# Fitting a nanobody to an ASCH domain protein

The surface that this nanobody covered on its target, an ASCH domain protein from Micrococcaceae, combined a helix and the charged loop after it, neighbouring strands with hydrophobic side chains, and a loop carrying an aspartate and a tryptophan. Every complex described here was modelled, and every binding outcome is a prediction rather than a measurement.

Target sequence: MQRIEFVQPGELRDRIIASVLSGKKTATSRLAAIFDLEQKEISKPGDRYEVVDSNGSVAGIIEIDEVRIMPLADVGEDVSSAEGGFFEGIEDWRRVHVQGWQSYAAAIQGATSDPNWSITDDTPVVVRFFHLVE

Starting nanobody: QVQLVESGGGLVQAGGSLRLSCAASGFTLPPPIMYWYRQAPGKEREWVAAIARGSGITEYADSVKGRFTISRDNAKNTVYLQMNSLKPEDTAVYYCYVFRGGEYWGQGTQVTVSA

Numbering runs sequentially along each chain, not by an antibody scheme. Each mutant carried one swap and was compared with the template, the best design up to that point.

## Against the target's helix

The first swap, P32V, replaced a CDR1 proline that only grazed target D36, K40, E41 and I42. The mutant was predicted to bind better and became the template. The valine rested against target F35, D36 and I42, and its backbone hydrogen-bonded to D36, while binder G101 lost its own bond to that residue. Valine has the backbone NH that proline lacks, so both bonding and packing may have helped.

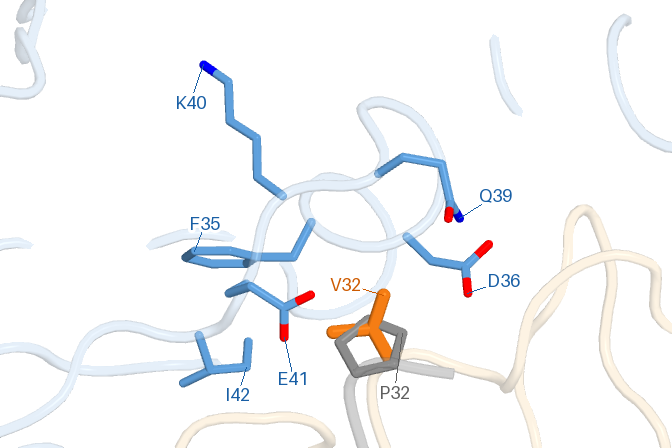
P32V is shown with target F35, D36 and I42, with the old side chain in gray, the new one in orange and target residues in blue. Here and below, any dashes link polar atoms that lie close in one sampled model; some don't hold up in repeat predictions, and the text doesn't count them.

In CDR3, F99V replaced a ring that lay against target A33, D36, I108 and W117. The modelled interface deteriorated, and F99 stayed. Valine reached only A33, probably being too short to span the helix and the hydrophobic residues beyond it.

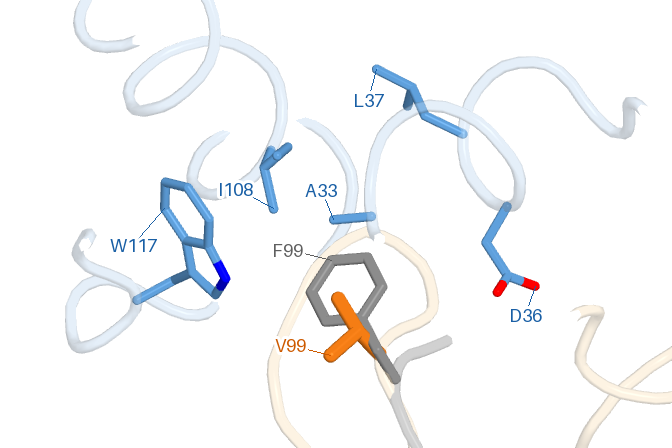
F99V is shown with target A33, D36, I108 and W117.

## Around the target's I42

A52K exchanged a CDR2 alanine that touched target I42 for lysine. The predicted loss was large, and the swap was dropped. The mutant could not be placed reliably, so its contacts were unknown; a long, charged chain likely fitted poorly into this hydrophobic spot.

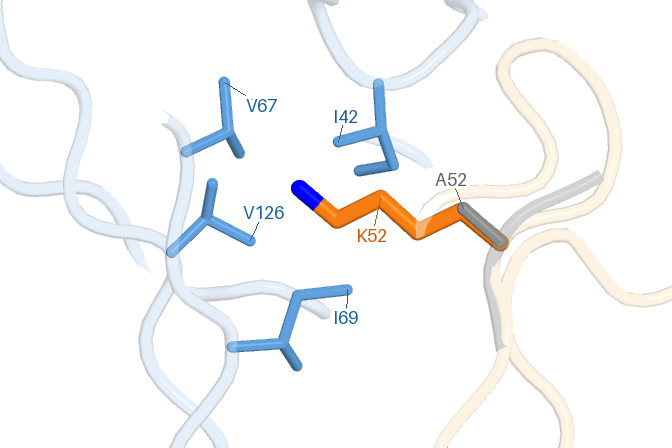
A52K is laid onto the template's pose beside target I42, V67, I69 and V126.

Binder I33, in CDR1, contacted target I42 and I69. With I33H, the nanobody was predicted to bind far worse, and the isoleucine was retained. No dependable pose emerged, but a flat, polar ring is plausibly a poor partner for two aliphatic side chains.

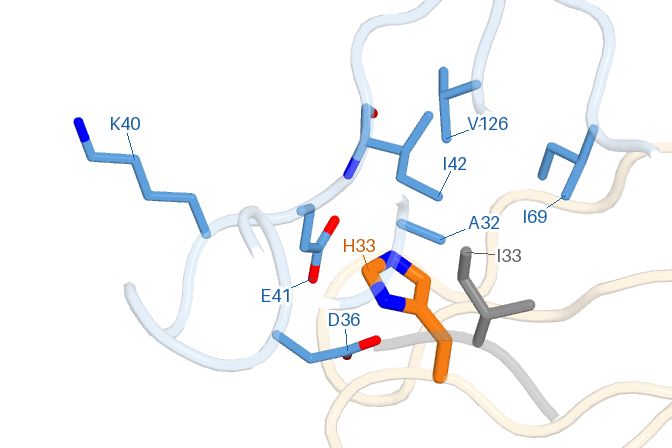
I33H is shown among target A32, I42, I69 and V126.

## Along the charged loops and the strand

E103Q removed the charge from a CDR3 glutamate lying against target W117. Predicted binding was essentially unchanged, so the template kept E103. Glutamine preserved that contact and added a hydrogen bond to target D114, showing that an extra modelled bond need not bring a gain.

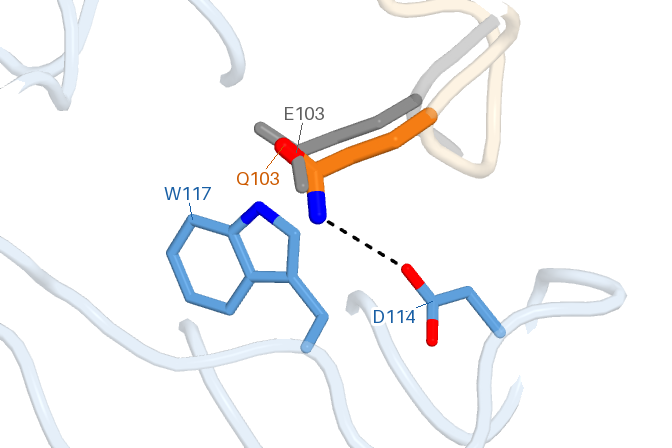
E103Q is shown with target D114 and W117.

R53S shortened a CDR2 arginine that formed a salt bridge with target E41. A predicted loss followed, and R53 remained. The mutant's placement was uncertain, though serine has neither the charge nor the reach to replace that pairing.

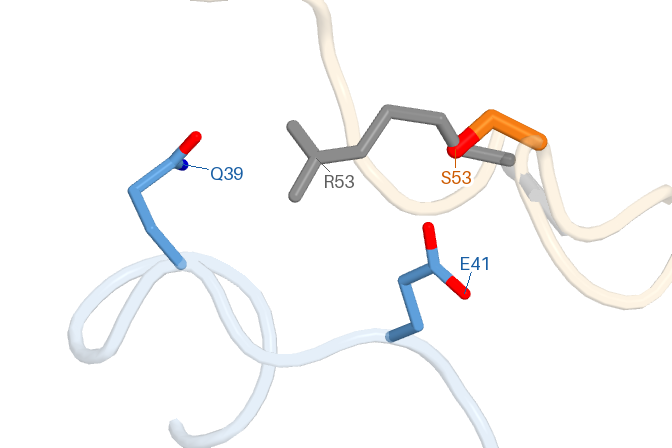
R53S is shown with target Q39 and E41.

Also in CDR2, S55M lengthened a serine that sat against target K44. The modelled interface deteriorated sharply, leaving the template as it was. Without a trustworthy pose, crowding by methionine was only one possible explanation.

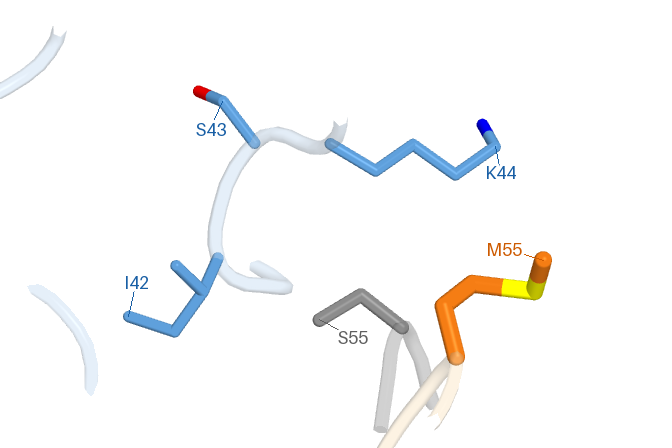
S55M is shown beside target I42, S43 and K44.

Binder E59, in CDR2, lay along target R68 and I69 and had formed a salt bridge with R68 in the starting model. E59L was predicted to bind far worse and was discarded. Its pose was unresolved; leucine presumably lacked the polarity suited to an arginine and the adjacent strand backbone.

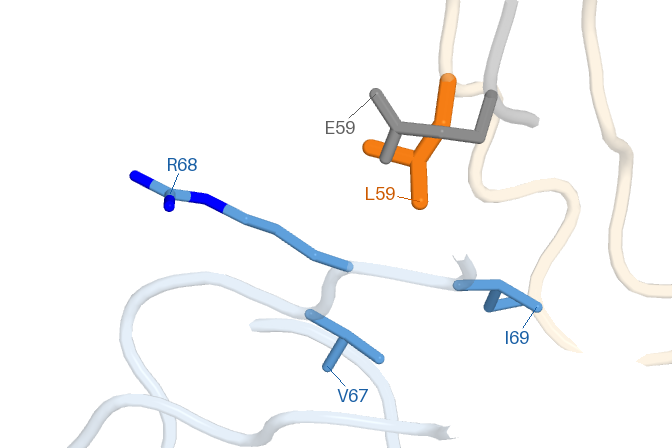
E59L is shown with target V67, R68 and I69.

R100L replaced the CDR3 arginine that paired with target D36. This brought a large predicted loss, and the arginine stayed. No reliable complex was obtained, but removing a salt bridge and leaving a hydrophobic group near the carboxylate was a likely cause.

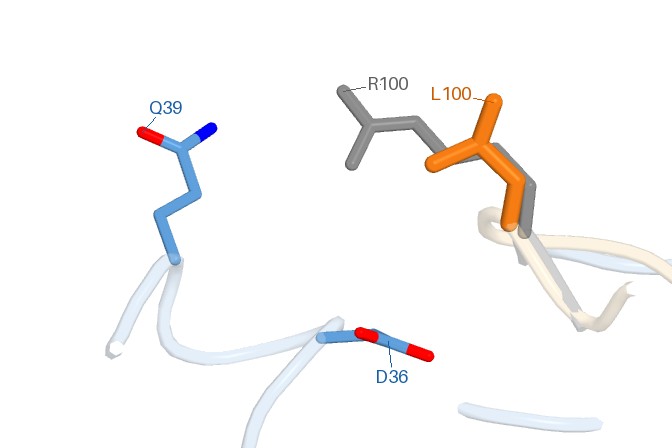
R100L is shown with target D36 and Q39.

S55A removed the hydroxyl from the binder serine next to target K44. The mutant was predicted to bind far worse and was not kept. It too lacked a dependable pose. Since both a smaller and a larger side chain fared badly, bulk alone could not explain the losses, and the hydroxyl probably mattered.

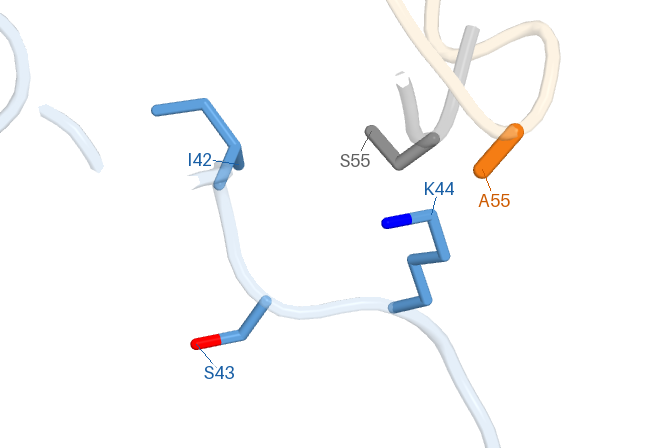
S55A is shown beside target I42, S43 and K44.

## CDR1 at the end of the helix

L29Q put an amide in place of a CDR1 leucine that touched target Q39. The modelled interface improved, and the template now carried L29Q/P32V. Glutamine only brushed Q39, while binder K65 came close to the like-charged target R68. These contacts did not explain the gain.

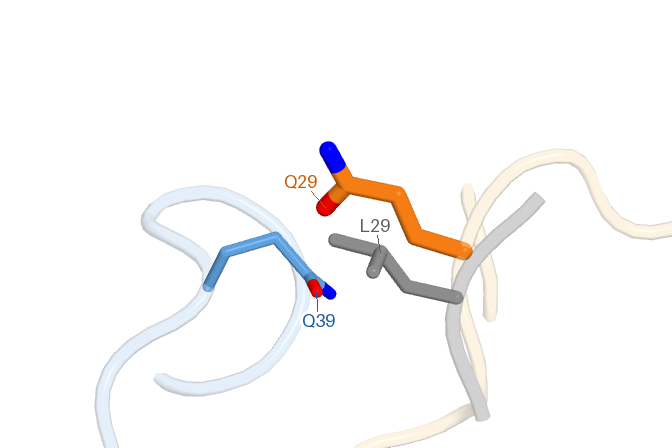
L29Q is shown with target Q39.

V32L enlarged the binder valine nestled against target F35, D36 and I42. The result was a large predicted loss, so valine remained. The mutant had no convincing pose, and leucine's extra length or different branching may have exceeded the room available.

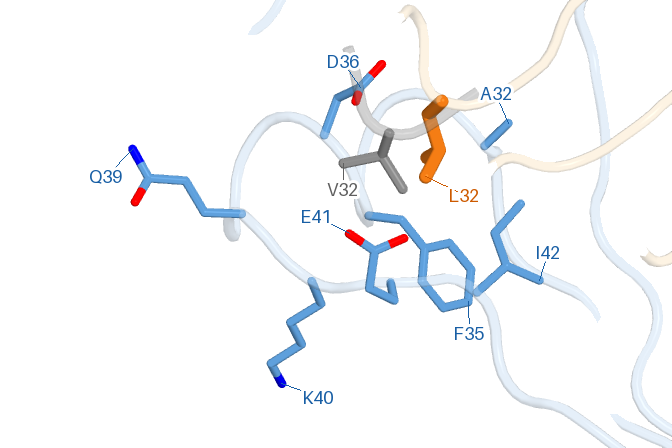
V32L is shown among target F35, D36, K40 and I42.

## The tryptophan loop and the strands

E103S placed a short hydroxyl side chain where the binder's glutamate had rested on target W117. The mutant was predicted to bind far better, and the swap joined the template. S103 hydrogen-bonded to W117 and, through its backbone, to target D114. Elsewhere, target R68 lost both a salt bridge with binder E59 and its proximity to binder K65. Because neutral glutamine had changed little, serine's small size and bonding geometry probably counted for more than charge removal alone.

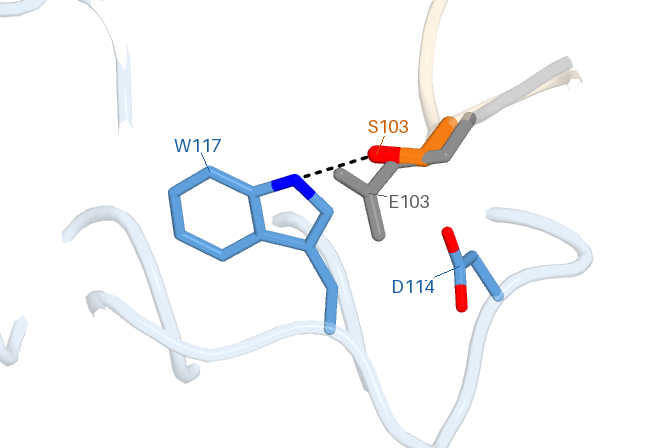
E103S is shown with target D114 and W117.

I57V trimmed a CDR2 isoleucine in only light contact with target S43, P45, V67 and I69. Predicted binding held about level, and I57 was kept. Valine settled against target K44 and V67, while binder E59 lost its packing with R68, so small effects may have cancelled.

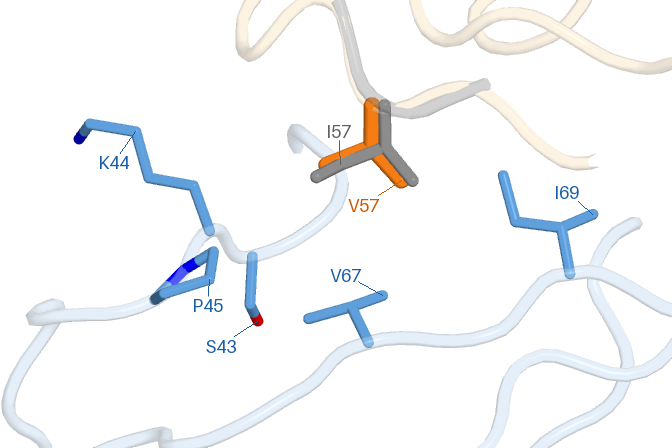
I57V is shown with target K44, P45, V67 and I69.

S103Y put an aromatic ring in place of the binder serine bonded to target D114 and W117. The modelled interface deteriorated greatly, and serine stayed. Tyrosine touched and hydrogen-bonded to W117, but the backbone bond to D114 disappeared. So did hydrogen bonds from binder R53, G54 and S55 to target Q39, E41 and I42, respectively. The bulky ring may have shifted the whole nanobody enough to loosen CDR2.

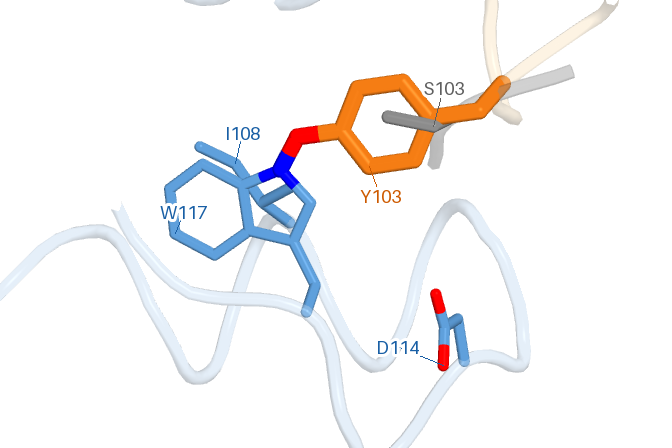
S103Y is shown with target I108, D114 and W117.

Y35R replaced a CDR1 tyrosine that lay on target P124. The predicted loss was large, and the swap was rejected. The mutant's contacts could not be established, but a flexible, charged arginine was likely a poor substitute for an aromatic face against proline.

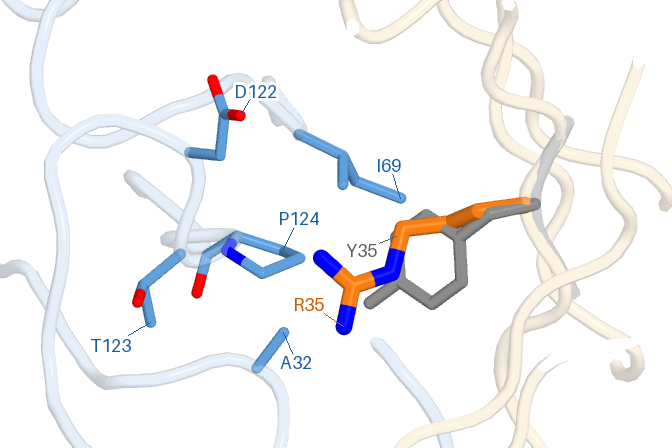
Y35R is laid onto the template's pose near target I69, D122 and P124.

## What this target wants from a binder

The best design was L29Q/P32V/E103S, which had a confidently modelled interface and was predicted to bind far better than the starting nanobody.

Final sequence: QVQLVESGGGLVQAGGSLRLSCAASGFTQPPVIMYWYRQAPGKEREWVAAIARGSGITEYADSVKGRFTISRDNAKNTVYLQMNSLKPEDTAVYYCYVFRGGSYWGQGTQVTVSA

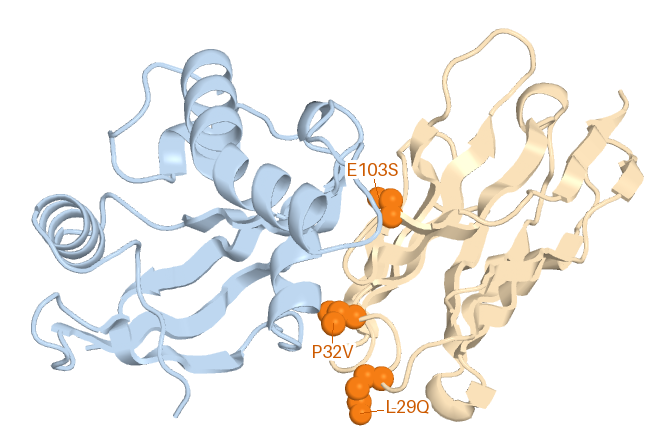
The final complex is shown with the target in pale blue, the binder in pale orange and the side chains of L29Q/P32V/E103S as orange spheres.

The predictions favored closely fitted hydrophobic residues at the centre: binder V32, I33 and A52 around target I42, Y35 on target P124, and F99 reaching from the helix to target I108 and W117. Framework Y37 and W47 also made contacts but were never varied.

Around that centre, they favored complementary charges, with binder R53 facing target E41, R100 facing D36, and E59 near R68. Serine was preferred at binder position 55, where it bonded to the backbone of target I42 in the final model, and at 103, beside target D114 and W117. Glutamine was favored over leucine at 29 for unclear reasons, and 57 accepted either isoleucine or valine.

The predictions argued against a side chain larger than valine at 32, a bulky ring at 103, a shortened one at 99, polar or charged replacements at 33, 35 and 52, and removal of the hydroxyl at 55 or the charges at 53, 59 and 100.